Antibody side chains against a bacterial carrier domain

The surface this binder covers takes in the target's N-terminal tip, one face of the helix that follows, a nearby loop and part of a helix near the C-terminus. The target is a carrier domain-containing protein from Bacteroidota, of which this sequence may be one domain. The binder is an antibody Fv with a heavy chain (HC) and a light chain (LC), each numbered sequentially. All structures and changes in binding described here come from computation, and none has been measured.

Target sequence: MSALANIQGRIREIVIDVLQADGELVELTNETPFFGTEDHPGVIQDSLAILEIASRLAEEFGLMPSDLGEEAFQNLDTLSEQVARKVQENALAVV

Starting design: VH: QVQLQQSGGGLVQPGGSMKIFCAASGFLFEDYYLDWVRQSPEKGLEWVAEINNKKYYYETYYAESVKGRFTITRDDSKSRMSLQMNSLRAEDTGIYYCSGEKDDDQYWGQGTTVTVSS VL: DIQLTQTPLSLPVSLGDQASISCRSSQSLLFQDGVILLHWYLQKPGQSPKLLIYKASNRASGVPDRFSGSGSGTDFTLKISSVEAEDLGVYFCSQNVLSETFGGGTKLEIK

Modelled complex:
């Protein structure tokens, strides 16, 4: 299993934990938009949820607040890819 | 004893479809990450597809060369994984292996041959 | 994708010789917490591949200690301290950073 698939699984758990904190069930596919459109609401409706998710990801993966831009938060796939790239970049910098 | 037993395969014409299977015994199948890897003389070993376990929502991943044509699925109650292959091309010819991984343990099936030829 | 280049393509040896196989990656395979996502497989004639070394230097269960892996960043080596007949076959390196790819293989064969 690739490191990307591992990271995506962990990110999914964090996102679901934040979104289901009020006891609501959330179904999340890799392509499910975090932010919605008029016809298809996204799974994240609250900017405080984004901040909580970003905070947990920063702690989990050793990221800085500036490491994840708005473009990373389109769906689970884009978020996972950006997190994985930053983790790899950070590993190289510590050498 | 842990085993992955493969079935299916054979000869198919270009543009055709085929489904191959991988059945497990001797371990808790639902905990494993599952893959298909194929082997040909021209390209060697080539990863094809992966399906995650139930904890990670059975997420699927595909090599770019097969995306949109192949579908990996699993049925944990039957301890079985399958690969549906559509729009087959000559370059899909090879020996297809299934594999399963949990932690540092890894198991491979015996391989099944898929031949795409006129 | 990350490309893996193995050398040599064929390695003829006598039993008891030391053997050394190289794998070079197009990008660093270093990942979180100092983990190196480079693995070695042995495919014996007529068999499926079997995991030999994982994460650059860790022997899989049941692998004799005459096998060792080393390397950093982009350059990796598999060594066999004293080749036995059961070691003959094709050795592959693989990486699984963002996707999984394999090297082209190195055939270990008797002179």
């Amino acid at each position: 299993m690739s490191a990307l698939a591992n990271i995506q699984g962990r990110i999914r758990e964090i996102v679901i934990d934040v979104l289901q904190a009020d006891g609501e069930l959330v179904e999340l596919t890799n392509e499910t938009p975090f932010f919605g459109t008029e016809d298809h609401p996204g799974v994240i409706q609250d900017s405080l949820a984004i901040l909580e998710i970003a905070s947990r990801l920063a702690e989990e993966f050793g990221l800085m607040p500036s490491d994840l831009g708005e473009e990373a938060f389109q769906n689970l796939d884009t978020l996972s890819e950006q997190v994985a790239r930053k983790v790899q970049e950070n590993a190289l910098a510590v050498v | 004893q842990v085993q992955l037993q493969q079935s299916g395969g054979g000869l198919v014409q270009p543009g055709g479809s085929m489904k191959i299977f991988c059945a497990a015994s001797g371990f808790l199948f639902e905990d494993y990450y599952l893959d298909w890897v194929r082997q040909s003389p021209e390209k060697g070993l080539e990863w094809v597809a992966e399906i995650n376990n139930k904890k990670y929502y059975y997420e699927t991943y595909y090599a770019e060369s097969v995306k949109g044509r192949f579908t990996i699925t699993r049925d944990d109650s039957k301890s079985r994984m399958s690969l549906q292959m559509n729009s087959l091309r000559a370059e899909d010819t090879g020996i297809y292996y299934c594999s399963g991984e949990k932690d540092d343990d890894q198991y491979w099936g015996q391989g099944t041959t898929v031949t795409v030829s006129s | 994708d990350i490309q893996l280049t193995q050398t040599p393509l064929s390695l003829p040896v006598s039993l008891g010789d030391q053997a050394s196989i190289s794998c070079r990656s197009s990008q660093s395979l270093l990942f979180q917490d100092g983990v190196i996502l480079l693995h070695w497989y042995l495919q014996k004639p007529g068999q499926s591949p079997k995991l030999l070394i994982y994460k650059a230097s860790n022997r899989a269960s049941g692998v004799p200690d005459r096998f060792s892996g080393s390397g950093s960043g982009t350059d990796f080596t598999l060594k066999i301290s004293s080749v036995e007949a059961e070691d003959l076959g094709v050795y592959f390196c693989s990486q699984n950073v963002l996707s999984e790819t394999f090297g082209g293989g190195t055939k270990l064969e008797i002179k």

At the start, HC Y33, E50 and E101 gather around target M1, while CDR-H2 lies along the first helix from target Q8 to I16. CDR-L3 hydrogen bonds to the target's N-terminal backbone, and LC F31 in CDR-L1 bridges the two helices. Each variant is made from, and compared with, the best design so far, called the parent sequence.

1. What happens when HC Y56->L and HC E59->I are made together in CDR-H2? The variant ranks worse, and both swaps are dropped. In the parent sequence, HC Y56 rests on target G9, and HC E59 lies against target Q8, R12 and N30, forming a salt bridge with the arginine. The variant cannot be placed reliably, so its contacts are unknown, and neither hydrophobic replacement can be singled out as the cause.

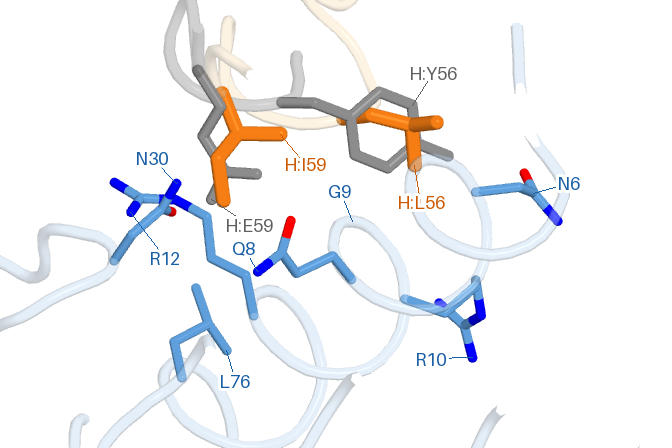
HC E59->I and HC Y56->L near target Q8, G9, R12 and N30, with old side chains in gray, new ones in orange and target residues in blue. These views use one predicted model apiece and draw its polar contacts as dashes; some don't hold up in repeat predictions, and the text doesn't count them.

2. How does HC E59->G fare alone? Predicted affinity increases, and this becomes the parent sequence. Glycine gives up the salt bridge and only grazes target R12, and both hydrogen bonds from HC Y61 to target Q8 and from LC S28 to target Q88 disappear. In return, the HC T60 backbone bonds to target N30, HC Y56 reaches target R10, and LC N96 packs against target M1. Removing the side chain may let the loop settle more comfortably, which could be worth more than an ion pair.

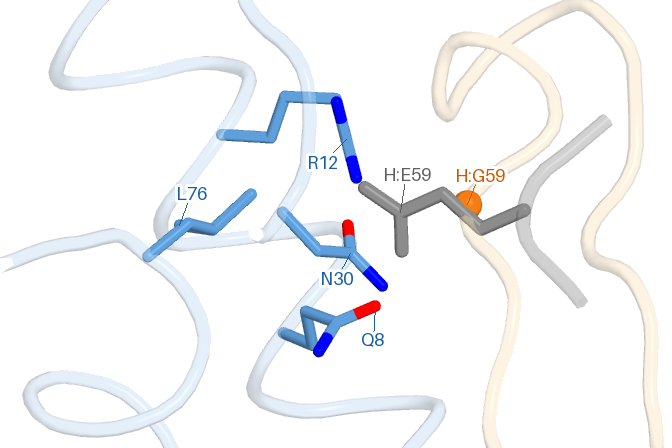
HC E59->G beside target Q8, R12 and N30.

3. What does HC Y57->W do in the same loop? It ranks worse and is set aside. The tyrosine lies across target R12, E13 and I16, whereas the tryptophan variant yields no dependable model of the complex. The larger indole may fit poorly against this stretch of helix, though there are no new contacts to confirm that.

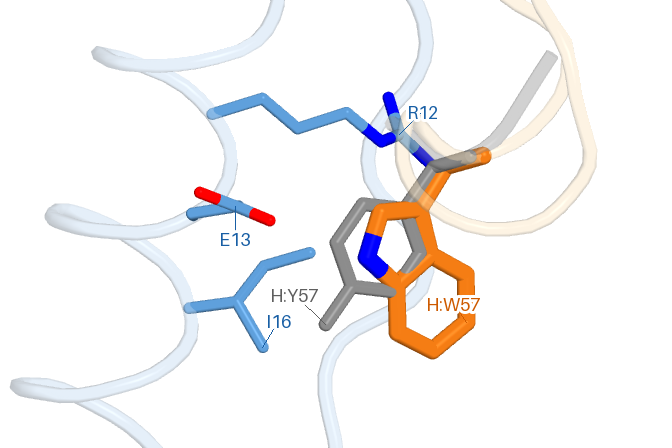
HC Y57->W with target R12, E13 and I16.

4. And the neighbouring swap, HC Y56->W? Predicted affinity decreases, leaving the parent sequence unchanged. Tryptophan touches target G9 and R10 just as tyrosine does, so the added ring surface finds no new partner. The contacts do not explain the decline.

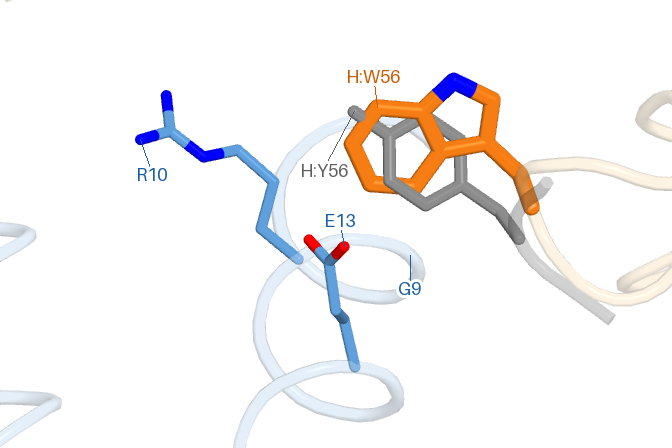
HC Y56->W with target G9, R10 and E13.

5. What comes of pairing HC Y56->T with LC N96->L in CDR-L3? The pair ranks better, and both are carried forward. Threonine keeps the contact with target G9 and lets go of target R10. The backbones of HC T56 and Y57 now hydrogen bond to target R12, and HC K55 forms a salt bridge with target E13, suggesting that a smaller residue lets CDR-H2 sit closer.

LC L96 loses asparagine's hydrogen bond to the target M1 backbone, but still packs against target M1 and S2 and keeps the main-chain bond with target A3. Meanwhile, LC V97 loses its own bond with target A3, and LC L98 leaves target A84 and R85. Leucine is a reasonable neighbour for methionine, but the gain cannot be divided between the swaps.

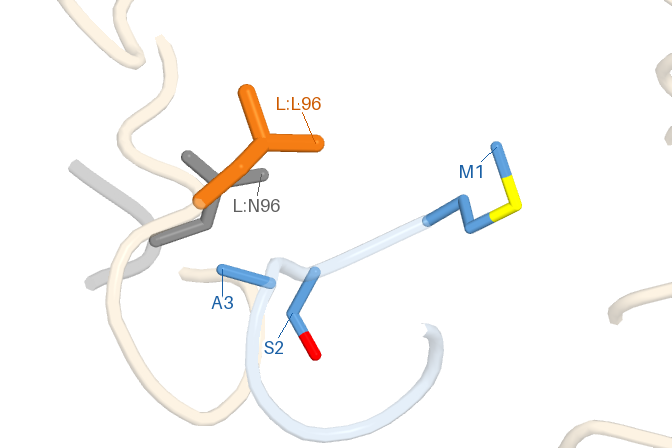
LC N96->L beside target M1, S2 and A3.

6. What is the effect of HC Y57->F, which removes only a hydroxyl? This variant ranks worse and is not kept. In the parent sequence, that hydroxyl hydrogen bonds to target D17. Phenylalanine still covers target E13 and I16 but cannot make this bond. The backbone bonds from HC positions 56 and 57 to target R12 also go, as does the salt bridge between HC K55 and target E13. The hydroxyl therefore seems to help hold the whole loop in place.

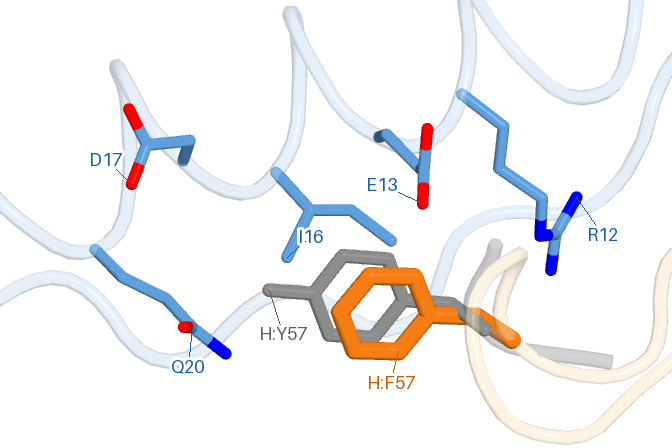
HC Y57->F with target R12, E13, I16 and D17.

7. How do LC Q32->E in CDR-L1 and LC L98->K in CDR-L3 perform together? They raise predicted affinity and enter the parent sequence. Glutamate retains glutamine's contact with target V87 and adds a salt bridge to target R10, while HC K55 no longer sits close to that like-charged arginine. The backbones of LC S28 and L30 gain hydrogen bonds to target Q88, and LC L30 meets target L92. LC K98 loses the backbone bond that leucine made to target S2 and hardly touches it. The new charge pair is a plausible explanation, although neither swap is tried alone.

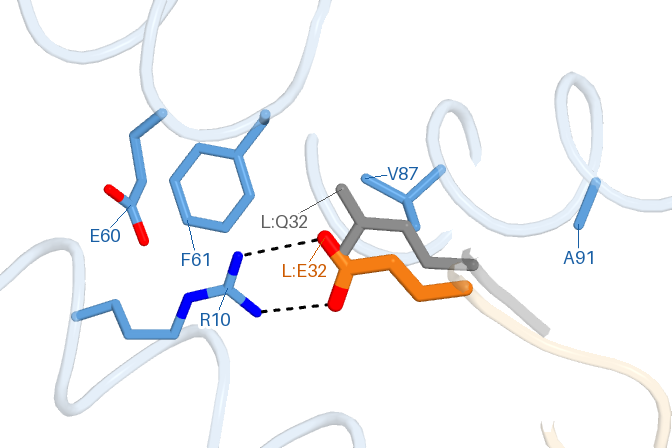
LC Q32->E with target R10, V87 and A91.

8. What follows from three aromatic swaps, HC Y33->F in CDR-H1, HC T56->Y and LC L96->Y? Predicted affinity goes down, and none is retained. HC F33 sits on target M1 as tyrosine does. HC Y56 adds target R10 and E13 to threonine's contacts, and LC Y96 adds target M1 while preserving the bond with target A3. The contacts give no clear reason for the loss, but they show that touching more of the target need not improve a design.

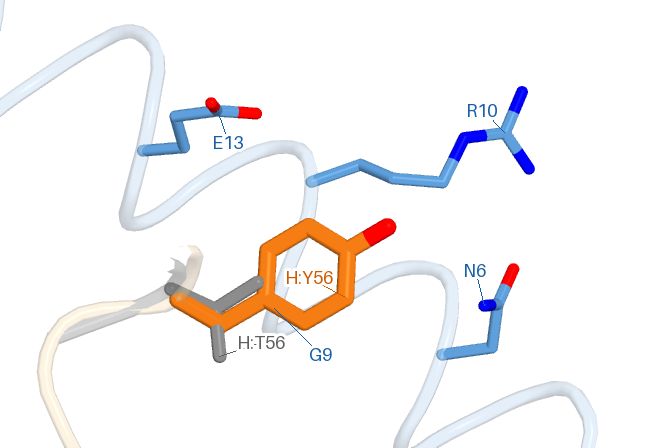
HC T56->Y with target G9, R10 and E13.

9. Does HC Y33->E change the ranking by itself? It ranks about the same, so the parent sequence keeps its tyrosine. Both side chains pack against target M1. Since a flexible acid serves about as well as an aromatic ring, this contact appears not to depend on the ring.

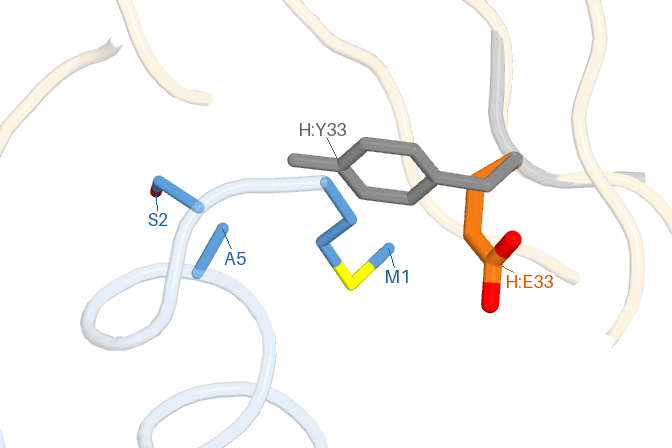
HC Y33->E near target M1, S2 and A5.

10. Where do HC Y57->S and LC F31->V leave the design? Predicted affinity decreases sharply, and the variant is discarded. HC Y57 spans target R12, E13, I16 and D17, while LC F31 lies among target A3, I7, V87 and Q88. With both rings replaced, no trustworthy binding arrangement emerges. Short side chains probably cannot cover these patches, though the cost of each swap is unknown.

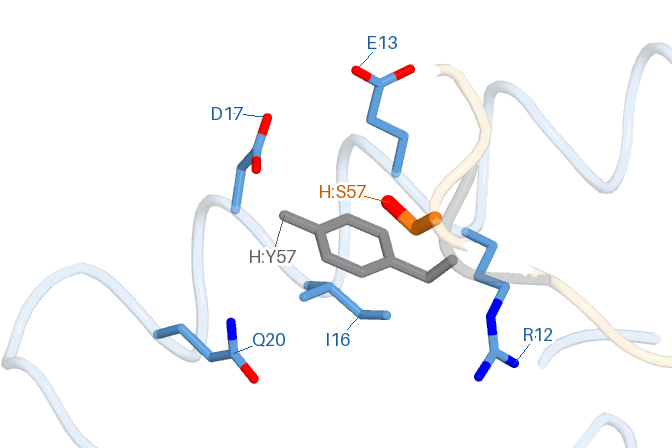
HC Y57->S with target R12, E13, I16 and D17.

11. What about HC Y33->M, LC L96->M and LC V97->L? The combination ranks worse, so the parent sequence stands. HC M33 keeps the contact with target M1. LC M96 also reaches that residue while retaining leucine's contacts with target S2 and A3. LC L97 packs against target Q88, where valine only brushes target A3, L4 and Q88. These modest changes do not account for the result.

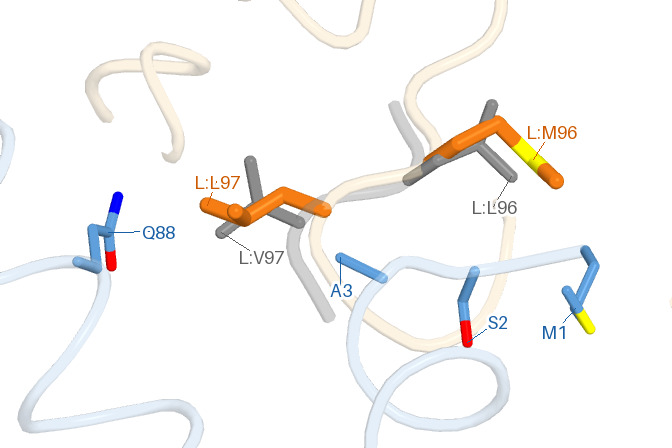
LC L96->M and LC V97->L with target M1, S2, A3 and Q88.

12. How does the design respond to HC G59->E, LC L96->S and LC V97->T? It ranks far worse, and all three are left behind. Glutamate restores the salt bridge to target R12 and hydrogen bonds to target N30, but HC K55 loses target E13 and HC T56 loses target G9. LC S96 keeps the main-chain bond with target A3 without leucine's packing on target S2, and LC T97 gains main-chain bonds with target A3 and L4. As in variant 2, glutamate at HC 59 may hinder the seating of CDR-H2, though the LC swaps could also contribute.

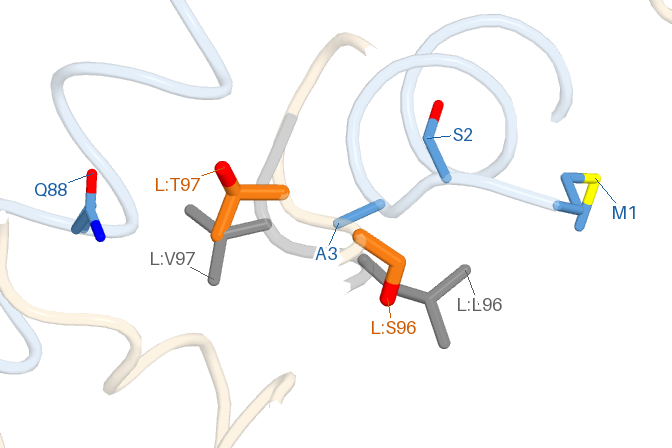
LC L96->S and LC V97->T with target M1, S2, A3 and Q88.

13. What results from HC Y33->F with the CDR-H2 swaps HC N52->T and HC Y57->H? There is a large decrease in predicted affinity, and nothing is adopted. HC F33 still meets target M1, while HC T52 loses asparagine's faint contacts with target M1, A5 and G9. Histidine touches target R12 and I16 but lacks tyrosine's hydrogen bonds to target R12 and D17. The salt bridge from HC K55 to target E13 breaks too. This resembles variant 6 and points to HC 57, without isolating it.

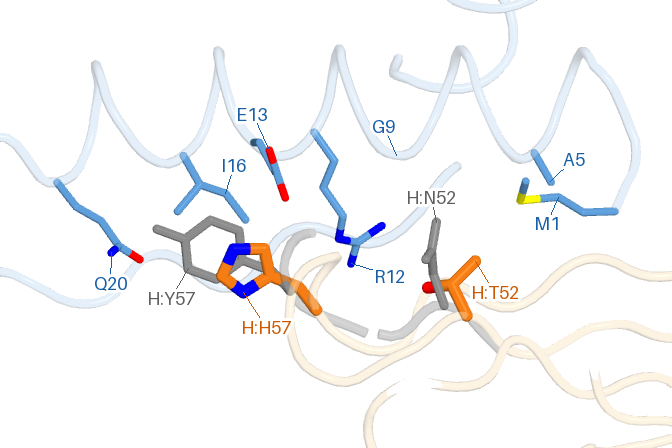
HC Y57->H and HC N52->T with target M1, A5, G9, R12 and I16.

14. What does LC E32->P do in CDR-L1? The variant ranks far worse and is dropped. Glutamate pairs with target R10 and rests on target V87, whereas the proline variant has no reliable position on the target. Proline removes the charge and restricts the backbone immediately beside LC F31, and either effect could matter.

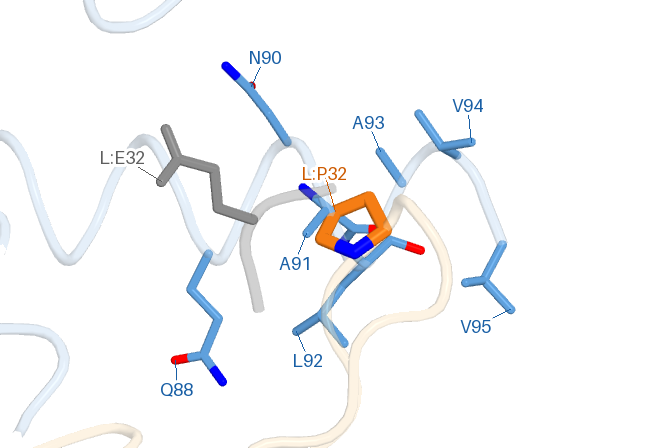
LC E32->P, overlaid on the parent sequence's pose, near target Q88, A91 and L92.

15. How does HC Y33->E fare alongside HC E50->L and HC N53->I in CDR-H2? Predicted affinity increases, and all three swaps are kept. HC E33 maintains the contact with target M1. HC L50 packs against target M1 and A5, where glutamate only skims target M1, S2 and A5. Neither residue at HC 53 makes a lasting target contact. Because HC Y33->E is neutral alone, leucine's fit to two nonpolar side chains is the likeliest explanation, but an indirect or combined effect remains possible.

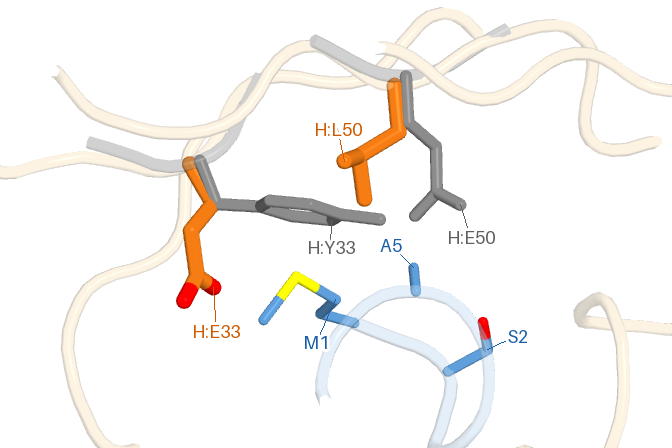
HC E50->L and HC Y33->E with target M1, S2 and A5.

Variant 15 is the best design overall. It ranks far better than the start, and its interface is predicted with confidence. It carries HC Y33->E, E50->L, N53->I, Y56->T and E59->G, together with LC Q32->E, N96->L and L98->K.

Final design: VH: QVQLQQSGGGLVQPGGSMKIFCAASGFLFEDYELDWVRQSPEKGLEWVALINIKKTYYGTYYAESVKGRFTITRDDSKSRMSLQMNSLRAEDTGIYYCSGEKDDDQYWGQGTTVTVSS VL: DIQLTQTPLSLPVSLGDQASISCRSSQSLLFEDGVILLHWYLQKPGQSPKLLIYKASNRASGVPDRFSGSGSGTDFTLKISSVEAEDLGVYFCSQLVKSETFGGGTKLEIK

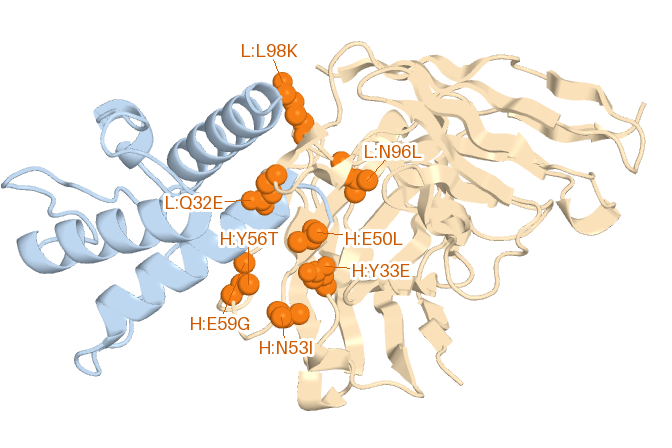
The whole final complex, with the target in pale blue, the binder in pale orange and side chains that differ from the start as orange spheres.

For this target, the predictions favor tyrosine at HC 57, with its ring over target E13 and I16 and its hydroxyl bonded to target D17. Around it they favor small residues, threonine at HC 56 and glycine at HC 59, in a loop whose backbone bonds to target R12 and whose HC K55 pairs with target E13. At the target's N-terminus, the preferred design places leucines at HC 50 and LC 96 against target M1, with HC E101 and LC L96 making hydrogen bonds to the target backbone. HC 33 accepts either tyrosine or glutamate. In CDR-L1, the predictions favor keeping the LC F31 ring between the helices and an acid at LC 32 facing target R10. Several of these preferences rest on swaps made in groups.

The predictions argue against replacing HC Y57, putting tryptophan at HC 56, restoring glutamate at HC 59 or introducing proline at LC 32. They also give no reason to add bulk or a salt bridge for its own sake, especially when it displaces the contacts that seat CDR-H2 on the helix.